Editing a minibinder against a DUF2922 domain-containing protein

The target is a DUF2922 domain-containing protein from Bacillales.

Target sequence: MTNTLQLIFQLENDKALTLSVAAPKENVTDAEVAAVMQTIVEQNAFKRDDASIVAKKAARLVNRTVKEFNVM

Starting binder: SNYDPKNDYFTVEDLKKLSKRQRKVAILLLGLVVGNSKDKKILKVAKKFKKTGGDVKKFSKKEKEILVKFVREHKDLNKQFYEKPKQNQ

Predicted complex (target, then binder):
């Protein structure tokens, strides 16, 4: 079981960049996430495939659970 | 508990390689993870990391160990600092 905060950014092209933060603190607020994302946009610290981050797009908290089936 | 400290090769030297912009982002990402910690040690280290702009030369041995351990436990943060775009080559 894993909790991952996905910060999803719009790139200059039609693509998105997802920055994943493992095990975020409990009770992360919209305001905290928005402020972090806005600073990331302003600092322009990350690029993918010659495209810069231009805007925030979405943020999601993802909880993943693995169920193993018996296939033997 | 988790005995195998995957990526034990993440070191103080790796923290020194971060650009100024990457350090600022690292401080913010650390804040998203540390804020509910009841462990005052990581809270103090995070504050010092922000105050120094990520300059770990001014960290004590204990402070460096705390920070490195925290980064190792959050491998996705570590990976993202190493996935810098290729140098246009």
């Amino acid at each position: 079981m894993t909790n991952t905060l996905q910060l999803i950014f719009q790139l200059e092209n039609d693509k998105a960049l997802t920055l994943s933060v493992a095990a975020p603190k409990e009770n992360v607020t919209d305001a905290e996430v928005a402020a972090v994302m806005q600073t990331i946009v302003e600092q322009n610290a990350f690029k993918r495939d010659d495209a810069s981050i231009v805007a925030k797009k979405a943020a999601r908290l993802v909880n993943r659970t693995v169920k193993e089936f018996n296939v033997m | 508990s988790n005995y195998d400290p995957k990526n034990d090769y993440f070191t103080v030297e790796d923290l020194k390689k971060l650009s100024k912009r990457q350090r600022k982002v690292a401080i913010l990402l650390l804040g998203l993870v540390v804020g509910n910690s009841k462990d005052k040690k990581i809270l103090k280290v995070a504050k010092k990391f922000k105050k120094t702009g990520g300059d770990v030369k001014k960290f004590s041995k204990k402070e460096k160990e705390i920070l490195v351990k925290f980064v190792r436990e959050h491998k996705d943060l570590n990976k993202q600092f190493y996935e810098k775009p290729k140098q246009n080559q």

All structures and binding outcomes here come from computer predictions of the complex, not from measurements.

Round 1 edits the binder with K24→Y and L32→R, and predicted binding deteriorates. Both positions lie in helix 2. Neither this variant nor the starting design can be placed reliably on the target, so contacts cannot explain the decline. The start remains the template, the best design so far, on which the next edits are made.

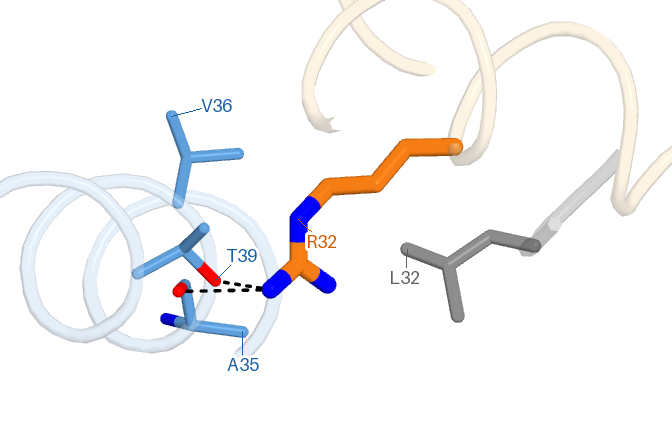
L32→R near target A35, V36 and T39, with the old binder overlaid on the new pose, the old side chain gray, the new one orange and target residues blue. Only one of the repeated predictions is pictured each time, with dashes for its possible hydrogen bonds; the description keeps to bonds found in a majority of the models.

In round 2, with G31→A in helix 2 and P85→I in helix 5, the complex is expected to form about as readily. Replacing glycine and proline often steadies a helix, but no clear binding mode emerges, and neither edit is kept.

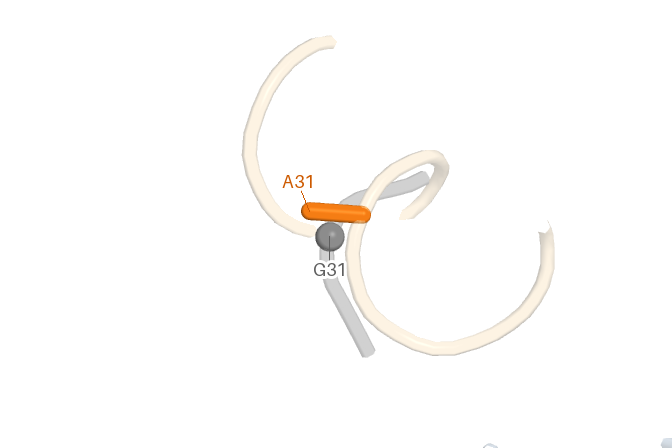
G31→A, with no target residue near enough to draw.

Round 3 tries V25→F and V33→E, which leave the modelled hold looser. Helix 2 takes on a ring and a charge in place of small hydrophobic side chains, but its placement is too uncertain to assign a cause. The template stands.

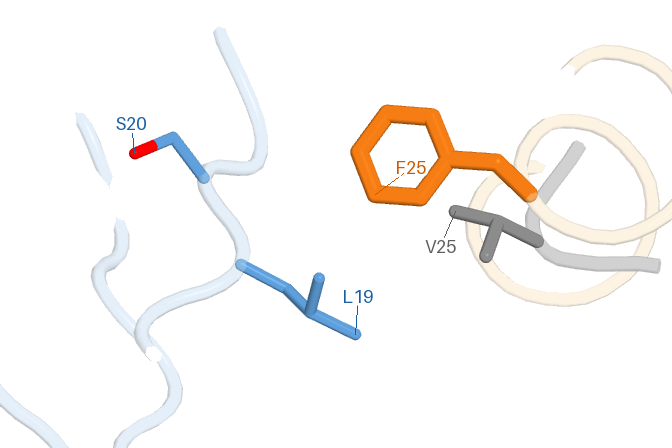
V25→F near target L19 and S20, with the old binder overlaid on the new pose.

With R21→K and L29→I in round 4, the binder plausibly binds about the same, by prediction. These helix 2 edits preserve charge and hydrophobicity respectively, and the docking stays unresolved. Both are dropped.

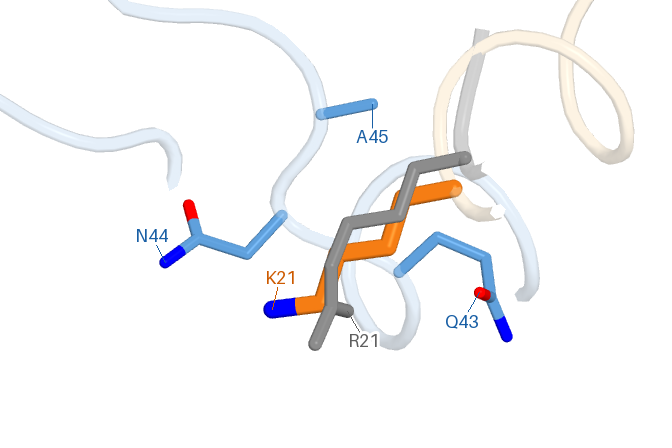
R21→K near target Q43, N44 and A45.

After L28→A and Q80→Y in round 5, predicted binding improves greatly. A defined pose appears, in which A28 of helix 2 sits against target helix residues V36 and T39, while Y80 of helix 5 lies on target L19 and F46. A small alanine may let the helices approach closely, and an aromatic ring suits a hydrophobic patch, though this round cannot divide the credit. This design becomes the template.

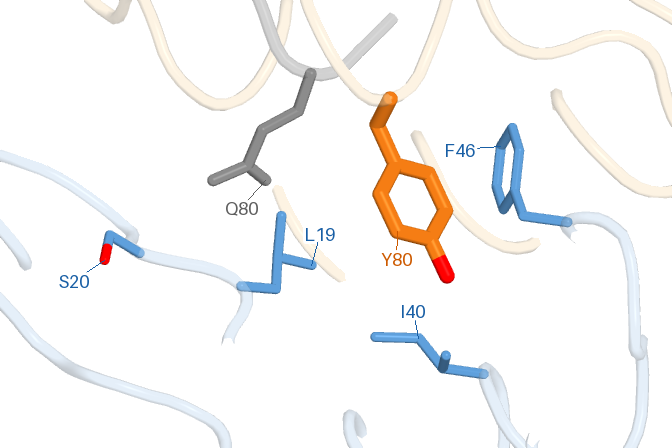
Q80→Y near target L19, S20, I40 and F46.

Given K44→R in helix 3 and K75→P in helix 5, the round 6 complex is predicted to form about as readily. Neither position consistently touches the target, before or after. Elsewhere, binder L29 meets target I40, and binder G31 loses its backbone hydrogen bond to target K25. The template is unchanged.

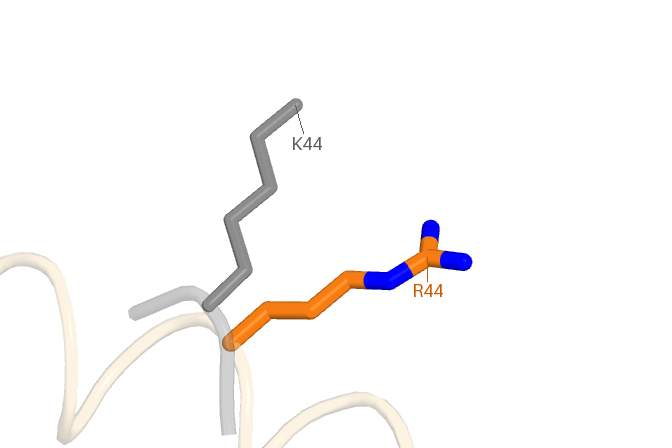
K44→R, with no target residue near enough to draw.

In round 7, G35→D in helix 2 and I42→L in helix 3 leave the computed hold much as it was. G35 only grazes target K25, whereas D35 rests against it and forms a salt bridge. Position 42 stays out of the interface, and binder Y80 adds a contact with target L17. The new charge pair may simply repay the cost of shedding water. Neither edit is carried forward.

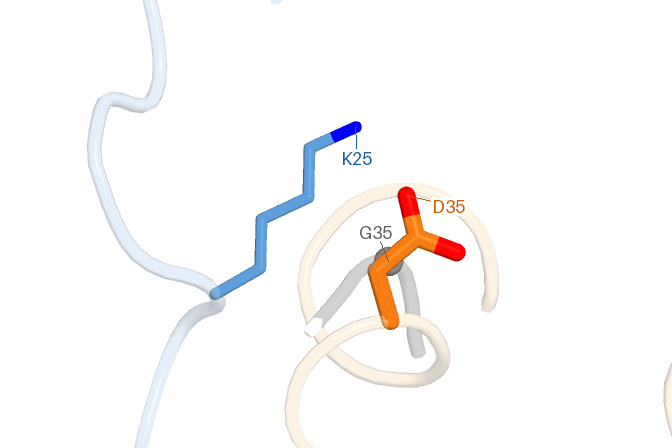
G35→D beside target K25.

Round 8 pairs G35→D with the loop edit D8→S, and the binder is expected to bind about the same. This time D35 merely brushes target K25 and E26, so its salt bridge seems undependable. Position 8 has no lasting contact in either form, while binder V25 picks up target F46. The template stays.

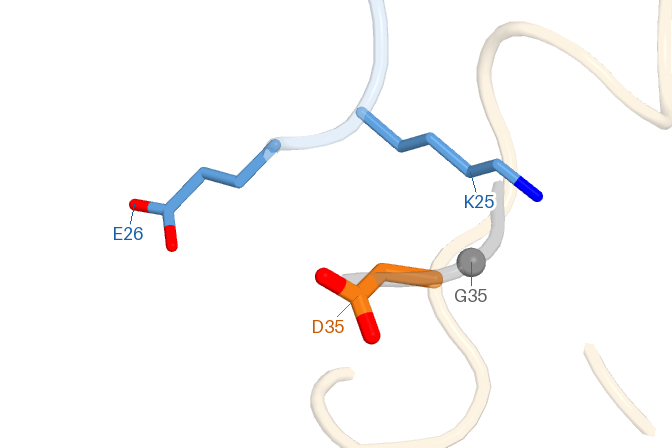
G35→D near target K25 and E26.

After V25→F and P85→D in round 9, predicted binding deteriorates sharply. In the template, V25 nestles against target I40 and Q43, and P85 has no steady partner. The variant loses its defined pose and is discarded. Crowding by phenylalanine is a reasonable guess, although the aspartate may contribute.

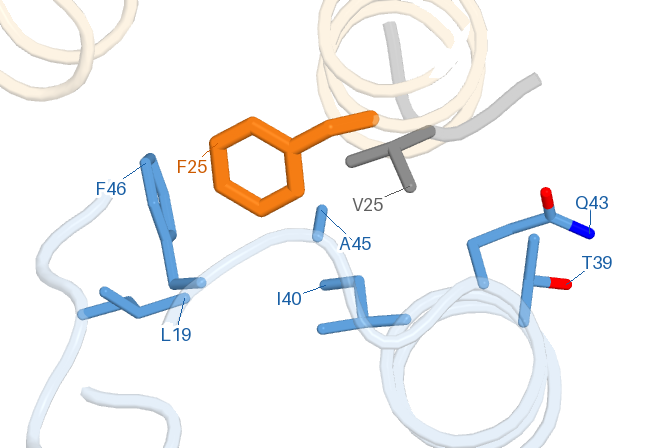
V25→F near target L19, T39, I40, Q43, A45 and F46.

With E83→A and K86→A in helix 5, the round 10 complex is expected to form about as readily. A83 gives up the salt bridge to target R48, and position 86 remains uninvolved. Binder Q22 gains a hydrogen bond to the backbone of target A45, binder V25 and L29 reach target F46 and I40 respectively, and the bond from binder G31 goes. The salt bridge seems either dispensable or offset by these gains. The edits are not kept.

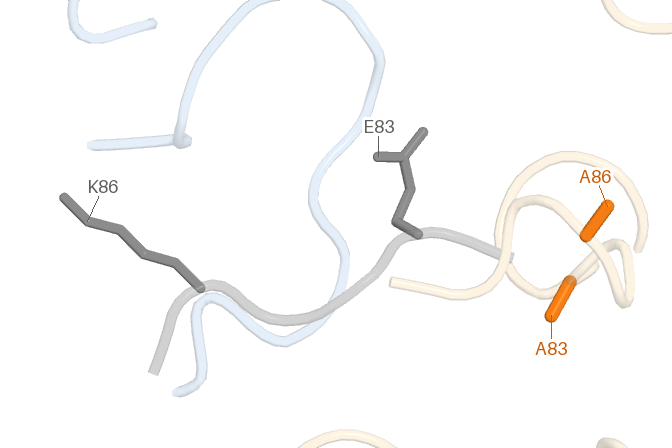
E83→A and K86→A, with the old binder overlaid on the new pose and no target residue near enough to draw.

Round 11 brings R21→L and V25→E, which leave the modelled hold far looser. In the template both positions lean on target Q43, and V25 also touches target I40. The variant has no reliable placement and is set aside. Burying a charge beside isoleucine is probably costly, but losing the arginine could matter too.

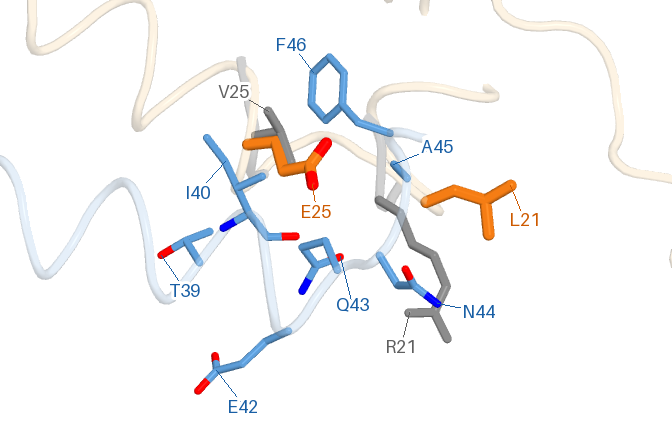
V25→E and R21→L near target residues including I40, Q43, A45 and F46.

With L32→V and E83→L in round 12, the binder is predicted to bind worse. L32 reaches target L5, V33 and V36, while the shorter V32 touches target P24 and V36 and retains the backbone hydrogen bond with target K25. L83 trades the salt bridge to target R48 for contact with target F46, and binder G31 loses its bond. Since round 10 tolerates both of those losses, suspicion falls on valine's shorter reach, without proof. The template stands.

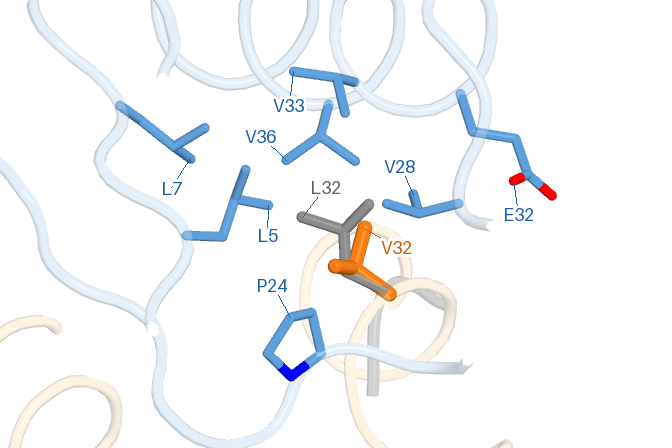
L32→V near target residues including L5, P24, V33 and V36.

After A28→F and Y80→L in round 13, computed binding deteriorates greatly. F28 still touches target V36 and T39 and adds target A35, L80 retains target L19 and F46, and binder G31 again loses its bond. An extra contact need not mean a better fit, since the ring may hold the helices apart. Both edits are dropped.

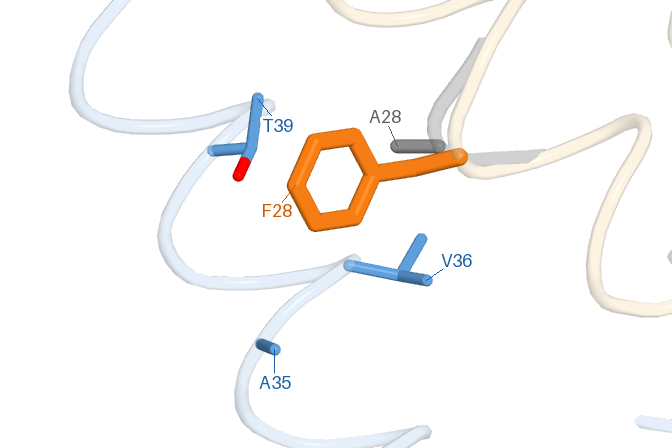
A28→F near target A35, V36 and T39.

In round 14, with A28→K and Y80→Q, the complex is predicted to form less readily. Both positions keep their target neighbours, binder V25 gains target F46, and the bond from binder G31 is lost. Long or polar side chains may suit these largely hydrophobic surfaces poorly, but the two effects cannot be separated. The template is retained.

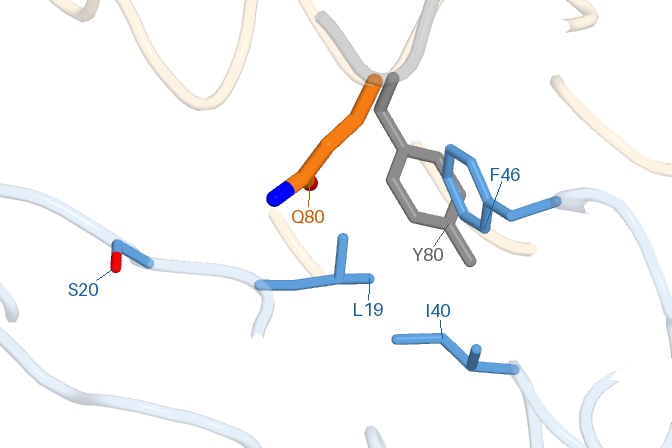
Y80→Q near target L19, S20, I40 and F46.

Round 15 combines Y80→L with P85→A, leaving the expected hold about where it was. Like tyrosine, L80 covers target L19 and F46, and position 85 stays free of steady contact. Binder V25 and G31 behave as in round 14. The edits are not kept, but the tolerance of L80 points to F28 as the likely main problem in round 13.

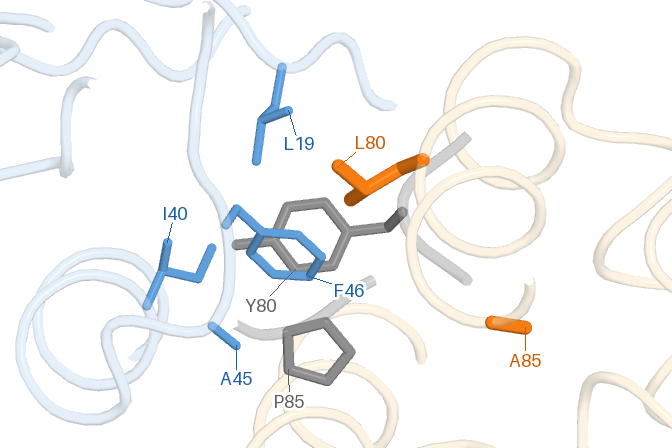
Y80→L and P85→A, with target L19, I40, A45 and F46.

With V25→F and Y80→D in round 16, the binder is modelled to bind far worse. The pose shifts, with F25 on target T39 and I40 instead of I40 and Q43, and D80 keeping target F46 but losing L19. Binder K24 and A28 lose target Q43 and T39 respectively, while binder L32 and L77 gain target E32 and L19. Bulk at 25 and charge at 80 could both be responsible, and neither is carried forward.

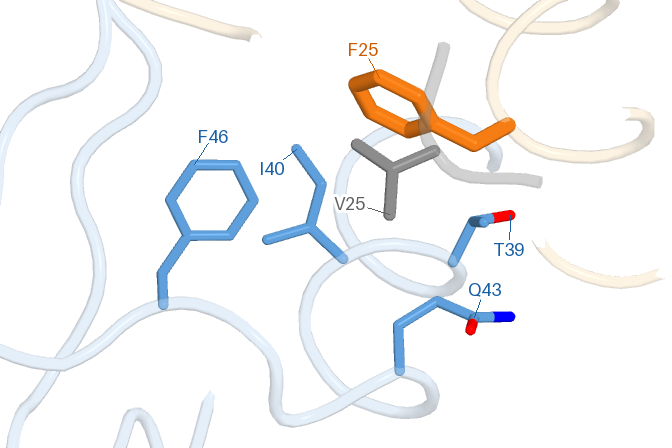
V25→F near target T39, I40, Q43 and F46.

After K64→L in helix 4 and K84→I in helix 5, predicted binding improves greatly in round 17. Neither lysine has a steady target contact, nor does L64, but I84 settles against target F46. The pose shifts, so that binder V25 leaves target I40 for A45 and F46, binder N36 hydrogen bonds to the backbone of target A23, and binder G31 releases target K25. Fuller hydrophobic cover of target F46 is the likeliest explanation, although an indirect effect of L64 is possible. Both edits are kept.

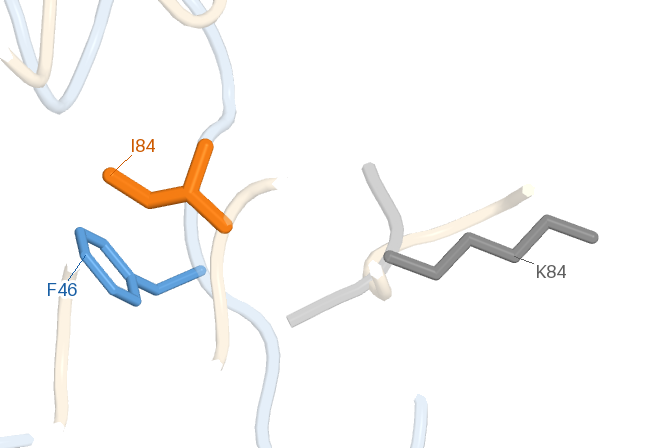
K84→I beside target F46, with the old binder overlaid on the new pose.

The best design overall carries L28→A, K64→L, Q80→Y and K84→I, and is predicted to bind far better than the start, with a confidently modelled interface.

Final binder: SNYDPKNDYFTVEDLKKLSKRQRKVAIALLGLVVGNSKDKKILKVAKKFKKTGGDVKKFSKKELEILVKFVREHKDLNKYFYEIPKQNQ

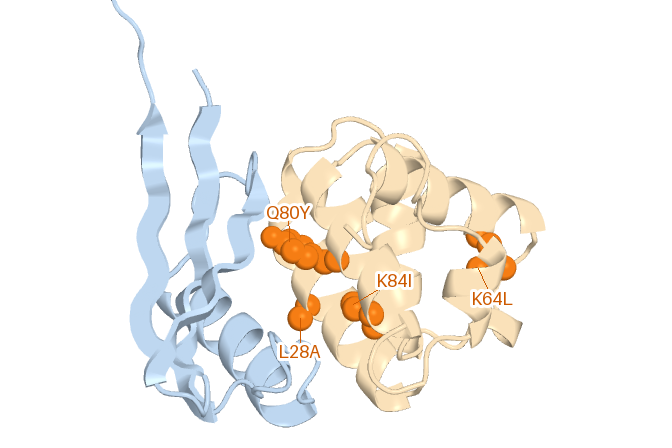
The whole final complex, with the target pale blue, the binder pale orange and side chains that differ from the start as orange spheres.

For this target, the predictions favor a binder whose helix 2 fits closely against the target helix. That suggests a small residue at 28 facing target V36 and T39, a compact hydrophobic one at 25 beside target Q43, A45 and F46, and leucine at 32 reaching target L5 and V36. On helix 5 they favor hydrophobic cover, with tyrosine or leucine at 80 over target L19 and F46, and isoleucine at 84 against the same phenylalanine.

Polar residues border this core in the final model. Binder R21 and K24 engage target Q43, and binder N36 hydrogen bonds to the target backbone at A23, P24 and E26. Binder H74 and D76 do likewise at target A22, as does binder Y80 at target S20. Salt bridges from binder positions 35 and 83 appear to matter little. Although every inference rests on paired edits, the predictions favor avoiding bulk or charge at binder positions 25 and 28, a shorter side chain at 32, and glutamine or aspartate at 80.